A nanobody against a PHP domain-containing protein from Bacillota

A loop histidine stood out in this site on the target, a PHP domain-containing protein from Bacillota, because both CDR1 and CDR3 of the starting nanobody converged on it. All structures and binding outcomes here were predicted by computation, and none came from an experiment.

Target sequence: MTYMFTKGDVALSYLFEMHFHTPYTSHCGQVKPEEALPKYKEMGYAGVVVTDHYYRDWFRDYKDLSWDEKAERWLAGYKKALDAGRECGIVVILGMEIRFNDNINDHLVYGIDEEFVYRNKELYDLTYEEFAELCRSQGLFFAQAHPFRDICSARDPKYLNGVEIYNGNMRWNSHNDVAKEFAKVNGLVGISGSDFHEWEDLARGGTYLNKCPKDSKELARLLFEKEIAGYKET

Starting nanobody: EVQLVESGGGLVQPGGSLRLSCTASGMVSLSSDMGWYRQAPGNQRELAATILGDVLEIYADSVKGRFTISRDKNTVYLQMNSLKPEDTAVYYCHLVQRRDYGPSRDYWGQGTQVTVSS

Modelled complex:
Amino acid sequence: MTYMFTKGDVALSYLFEMHFHTPYTSHCGQVKPEEALPKYKEMGYAGVVVTDHYYRDWFRDYKDLSWDEKAERWLAGYKKALDAGRECGIVVILGMEIRFNDNINDHLVYGIDEEFVYRNKELYDLTYEEFAELCRSQGLFFAQAHPFRDICSARDPKYLNGVEIYNGNMRWNSHNDVAKEFAKVNGLVGISGSDFHEWEDLARGGTYLNKCPKDSKELARLLFEKEIAGYKET
Amino acid sequence: EVQLVESGGGLVQPGGSLRLSCTASGMVSLSSDMGWYRQAPGNQRELAATILGDVLEIYADSVKGRFTISRDKNTVYLQMNSLKPEDTAVYYCHLVQRRDYGPSRDYWGQGTQVTVSS
């Protein structure tokens, strides 16, 4: 089952992949966006949000690079995906999956652009609470990814705008039903995505948006305004 | 286990050209770095050129404009033009295999001698 009933008219909505890793930036990624994005378009997606991993050792392993060079290297996956999306006619949006130094949990961030990445050095050194305040101050949508995966735990929801209620990566048990209840109880906006790394992850999740965002800022606004028609789950 | 097999070294006159190649046996991710370091007698091993994650080319100042690095899947090439005597060194293929949330692994080739002399 790849289609779920939603509020509103899903036929007039725009399906977005919200959790996507490129092999250029996420070391565990296996499929080039040049290959994946045409398939997402064939599956009826309007867009893909690139949410490559962001954490201390990813950046610190480039010992001889300046921050600007490290940021350029991190953004390479998004830039490759952007080019591929233009080739096949699918919107590509910049996002982030960040893990902080003292924690195993991952968080999804929407509303950023390339300038944000260059200006804000070493974000993994912030605490969860400090990062949440940064997001609030700049209008960024801050969500927890797969909070109930076996090694993960839900973070204090008062600092979150949303939570991933469906993670389509079946190599892990993300306990999606528990995540949905967590979102409901705490008034959090739901996100559905595939957590794409490999072909078996293709198009398993997604979020139906009432309007088609052209960039991450518009996406964040739609999420804050709850302009969501529904969720794809498979 | 990754192993690196190098070729293309040799003796050449100043102003000449050589093309080095290095092929990795085994699984190599797209985010891996592949490149070349060189070491002349009595000197430290130094970077010549590398491609980070198959997307970002980095060259030592001493070789910019003369050397061109490129990569095709598991094989990295170094095109060396306008060779000078100071380019004489053993050239080592270098692979950095990176993993999310785990230690990176470095792999080195056995080295190939490049000698530039009249």

Numbering ran sequentially along each chain, without an antibody scheme. That histidine, target His27, met binder Ser31, Arg98 and Asp100. Binder Asp100 and Tyr101 also engaged target His53 and Tyr55, while CDR2 lay against target Tyr62, Leu65, Arg73 and Ala76. Each mutant was built on, and compared with, the best nanobody so far, called the parent.

1. The mutant p.Leu30Val + p.Gly102Ser ranked better than the start and became the parent. In CDR1, Leu30 had rested against target Pro23 and Lys32, whereas the shorter valine met Pro23 and Tyr24. Position 102 in CDR3 made no lasting target contact as either residue. The aromatic contact was a plausible benefit, but neither mutation was tested alone.

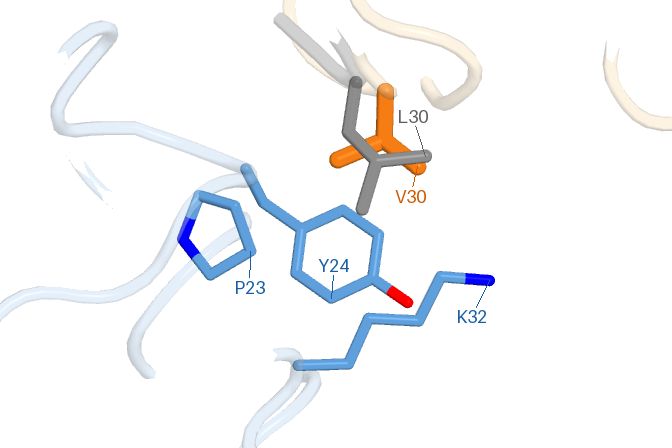
The p.Leu30Val site, with the old side chain gray, the new one orange, and target Pro23, Tyr24 and Lys32 blue. These views use one predicted model apiece and draw its polar contacts as dashes; the discussion ignores those that don't recur across predictions.

2. In CDR2, p.Leu52Tyr was predicted to be helpful and was carried forward. Tyrosine lay against target Tyr62 and Leu65, as leucine had, and binder Leu56 gained contact with target Glu69. The broader ring probably covered this aromatic and aliphatic patch more fully.

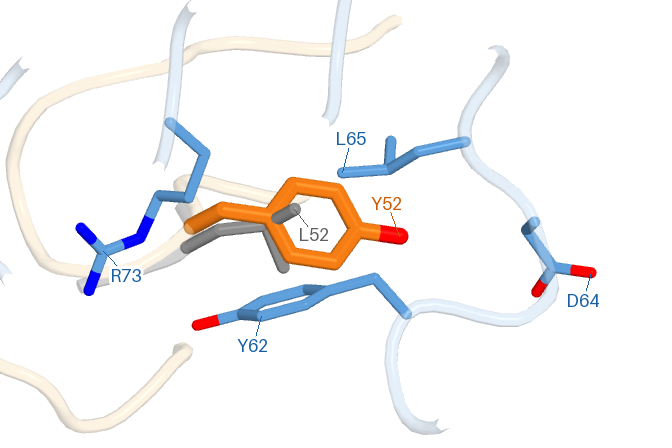
The p.Leu52Tyr site with target Tyr62, Asp64, Leu65 and Arg73.

3. The CDR3 mutation p.Asp106Glu ranked about level with the parent, which was retained. Neither acid made persistent contact with the target, so an extra methylene with the same charge presumably had little to alter.

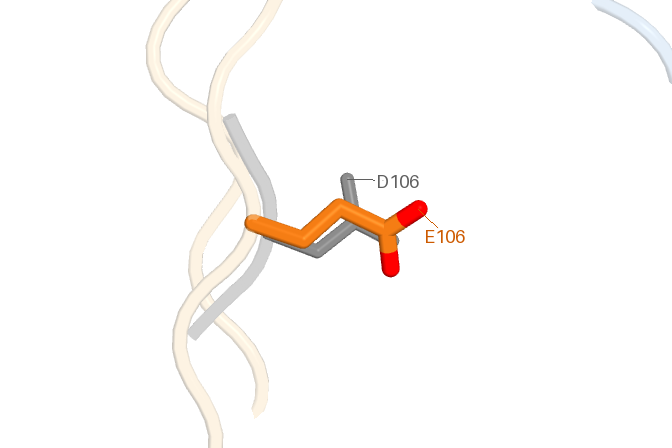
The p.Asp106Glu site, with no target residue near enough to draw.

4. Together, p.Val30Ile + p.Arg99Gly + p.Tyr101His ranked far lower and were dropped. Ile30 added contact with target Lys32, and binder position 99 still only grazed target His27 and Tyr55. His101 kept tyrosine's contacts with target Tyr55, but hydrogen-bonded to target Arg99 in place of His53. Next door, binder Asp100 lost its bonds to the target backbone at His27 and Cys28 and its packing against Tyr55. A disturbed CDR3 network seemed the likely cost, though no single mutation could be blamed.

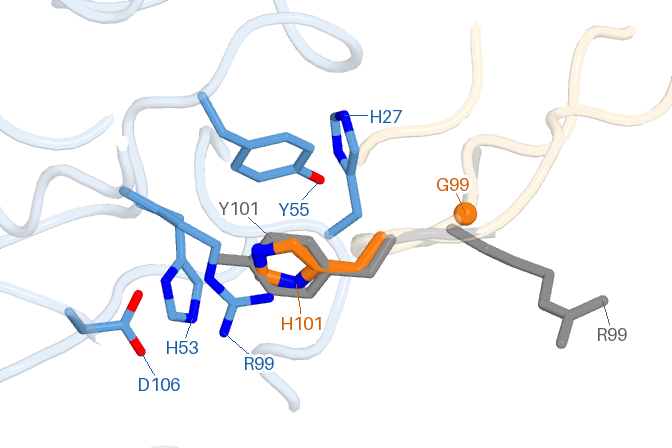
The p.Tyr101His + p.Arg99Gly sites with target His27, His53, Tyr55 and Arg99.

5. The combination p.Gly53Asp + p.Arg98Leu + p.Arg99Tyr was expected to hurt greatly, and the parent stayed. Asp53 in CDR2 gained packing against target Tyr24 and a salt bridge to Arg73, while binder position 99 remained peripheral. Leu98 touched target His27 and Asp61 but lacked arginine's contact with Tyr62 and its hydrogen bond to the Asp61 backbone. Binder Val30 and Leu56 also parted from target Tyr24 and Glu69, respectively. These losses may have outweighed the new ion pair.

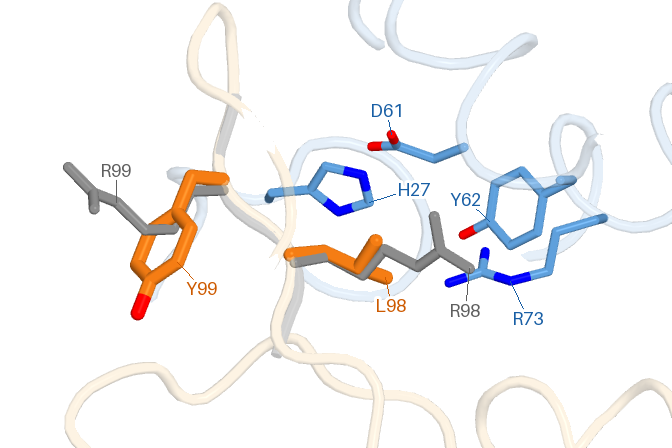
The p.Arg98Leu + p.Arg99Tyr sites with target His27, Asp61, Tyr62 and Arg73.

6. On its own, p.Asp100Asn ranked worse and was not kept. The amide preserved the hydrogen bond to target Tyr55 but lost those to the His27 and Cys28 backbone, and binder Ser31 let go of His27. A carboxylate can accept from backbone NH groups through either oxygen, so replacing one with a donor probably spoiled the fit to this loop.

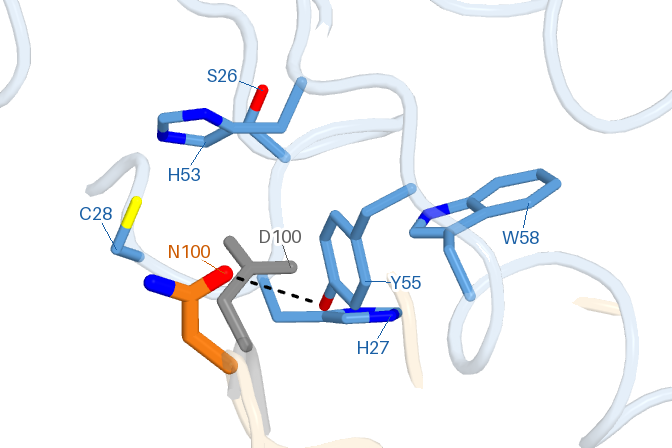
The p.Asp100Asn site with target His27, Cys28, His53 and Tyr55.

7. With p.Ser31Glu + p.Arg99Lys + p.Asp100Glu, the design ranked lower, leaving the parent in place. Glu31 kept serine's hydrogen bond to target His27 and also reached Pro23, Tyr24 and, through its backbone, Arg73. Lys99 stayed marginal. Glu100 retained aspartate's hydrogen bonds and added contact with target Ser26 and His53. The contacts, richer if anything, did not explain the drop.

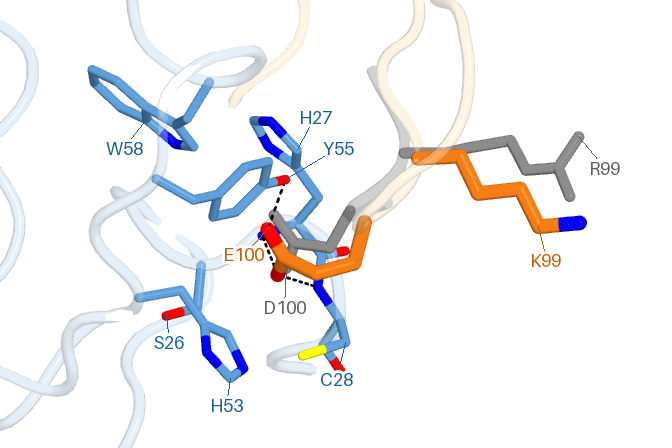
The p.Asp100Glu + p.Arg99Lys sites with target Ser26, His27, Cys28, His53 and Tyr55.

8. The mutant p.Val30Pro + p.Arg98Tyr + p.Arg99His was predicted to be very harmful and was set aside. Pro30 kept valine's partners and added target Lys32, while His99 hardly met the target. Tyr98 lay against target His27, Asp61 and Tyr62 without arginine's bond to the Asp61 backbone, and binder Val55 lost target Arg73. The missing hydrogen bond was one suspect, and proline's restriction of CDR1 another.

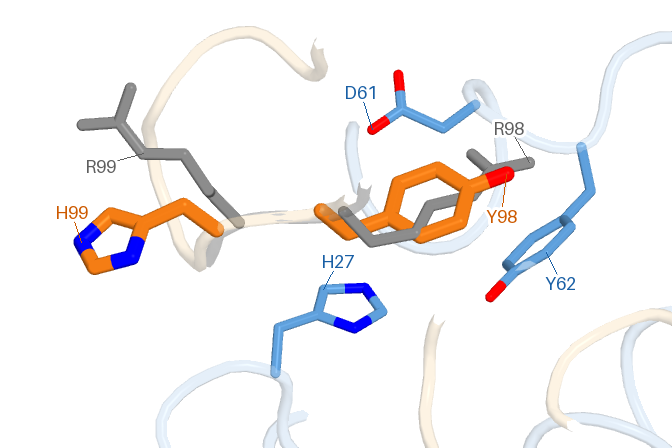
The p.Arg98Tyr + p.Arg99His sites with target His27, Asp61 and Tyr62.

9. In CDR1, p.Asp33Ile ranked far worse and was discarded. Aspartate had only brushed target Tyr62, and isoleucine found no stable partner. Around it, however, binder Tyr52 and Ile58 lost target Leu65, binder Leu56 lost target Glu69, and binder Arg98 formed new hydrogen bonds to target His27 and the Trp58 backbone. Asp33 may therefore have acted indirectly, by positioning CDR2 and Arg98.

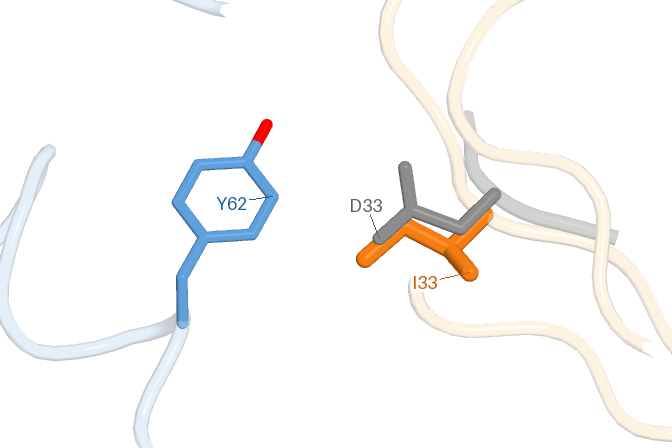
The p.Asp33Ile site with target Tyr62.

10. Pairing p.Ser31Gly + p.Leu56Phe was expected to hurt substantially, so neither was kept. Gly31 made a backbone hydrogen bond to target Arg73 but had no side chain to hold His27. On the target helix, Phe56 met Glu72 and Arg73 where leucine had met Glu69 and Glu72. Target Arg73 gained binder Asp33 and Tyr52 as partners but lost Val55, and binder Ile58 left target Leu65. Either the missing hydroxyl or the rearranged CDR2 could have been responsible.

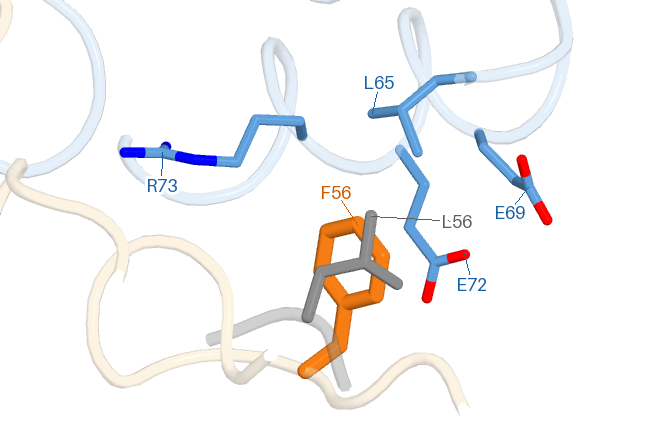
The p.Leu56Phe site with target Leu65, Glu69, Glu72 and Arg73.

11. The single mutation p.Arg98Lys ranked lower, and arginine stayed. Lysine preserved the charge and the contacts with target His27 and Tyr62, but not the hydrogen bond to the Asp61 backbone. This suggested that the reach and donor geometry of the guanidinium group mattered beyond its charge.

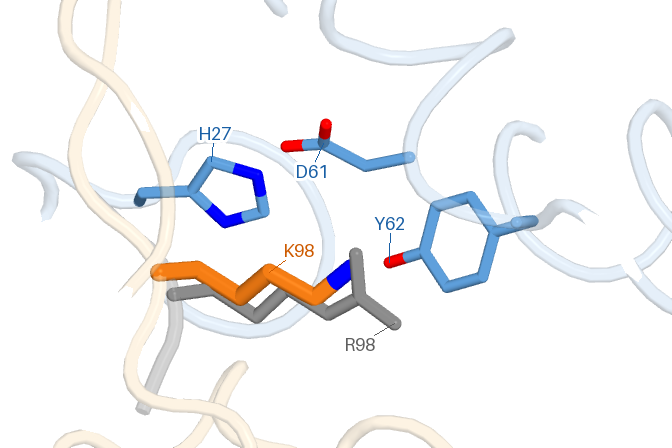
The p.Arg98Lys site with target His27, Asp61 and Tyr62.

12. For p.Gly53Glu + p.Arg98Tyr, the ranking was far worse and the parent stood. Glu53 settled against target Tyr24, and Tyr98 again filled arginine's place without bonding to the target Asp61 backbone. Binder Val30 and Val55 lost target Tyr24 and Arg73, respectively. New salt bridges, from binder Asp33 to target Arg73 and binder Asp54 to target Lys80, apparently did not compensate.

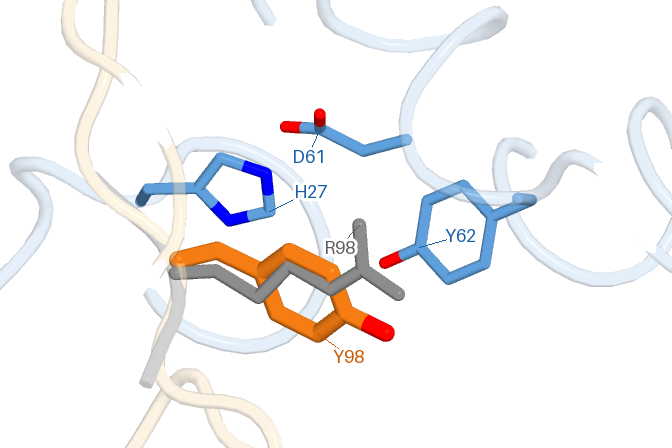
The p.Arg98Tyr site with target His27, Asp61 and Tyr62.

13. The combination p.Ser29Arg + p.Asp54Gly + p.Glu57Pro ranked higher and became the parent. None of the old residues had held a target contact, and of the new ones only Arg29 grazed target His27. Elsewhere, binder Val30 gained target Lys32, and the binder Ser31 backbone bonded to target Pro23 and Arg73. Altered loop shape or reduced negative charge might have helped, but these contacts had also appeared in the far lower-ranked mutant 8, so they were an incomplete explanation.

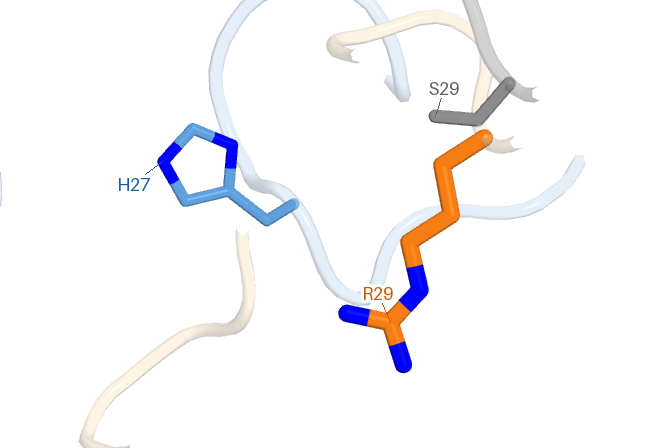
The p.Ser29Arg site with target His27.

14. Back in CDR1, p.Val30Tyr was predicted to be harmful and was not adopted. Tyrosine kept target Pro23 and Lys32 but lost Tyr24. Leucine had shown the same pattern, suggesting that compact valine fitted this corner more closely.

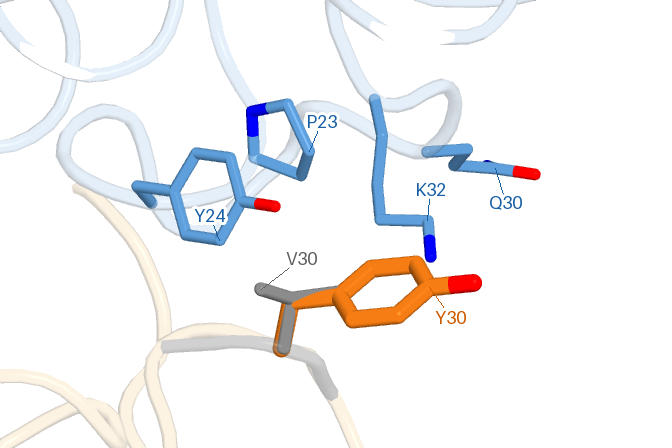
The p.Val30Tyr site with target Pro23, Tyr24, Gln30 and Lys32.

The best design was mutant 13, carrying p.Ser29Arg + p.Leu30Val + p.Leu52Tyr + p.Asp54Gly + p.Glu57Pro + p.Gly102Ser. It ranked far better than the start, and its interface was predicted with confidence.

Final nanobody: EVQLVESGGGLVQPGGSLRLSCTASGMVRVSSDMGWYRQAPGNQRELAATIYGGVLPIYADSVKGRFTISRDKNTVYLQMNSLKPEDTAVYYCHLVQRRDYSPSRDYWGQGTQVTVSS

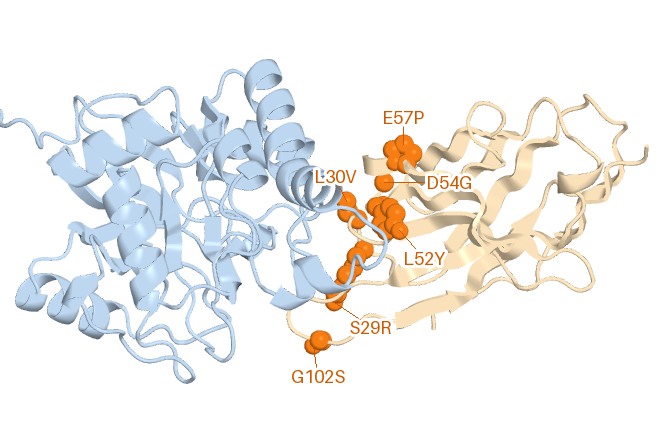
The whole final complex, with the target pale blue, the binder pale orange, and side chains differing from the start as orange spheres.

In CDR3, the predictions favored side chains that bonded to the target's backbone: aspartate at 100 for His27 and Cys28, and arginine at 98 for Asp61. Binder Tyr101 extended this network to target His53, Tyr55 and Arg99. In CDR1 they favored valine at 30, against target Pro23 and Tyr24, and serine at 31, bonded to target His27, although positions 31 and 101 were changed only alongside others. In CDR2 they favored an aromatic ring at 52 over target Tyr62 and Leu65, with aliphatic Val55, Leu56 and Ile58 retained along the target's adjoining helix.

The predictions argued against an amide at binder position 100, even a conservative lysine at 98, tyrosine at 30, and isoleucine in place of the seemingly peripheral Asp33. Acids at 53 and phenylalanine at 56 appeared only in poorly ranked combinations, so their own effects remained uncertain. Added salt bridges never rescued a mutant that had given up these established hydrogen bonds.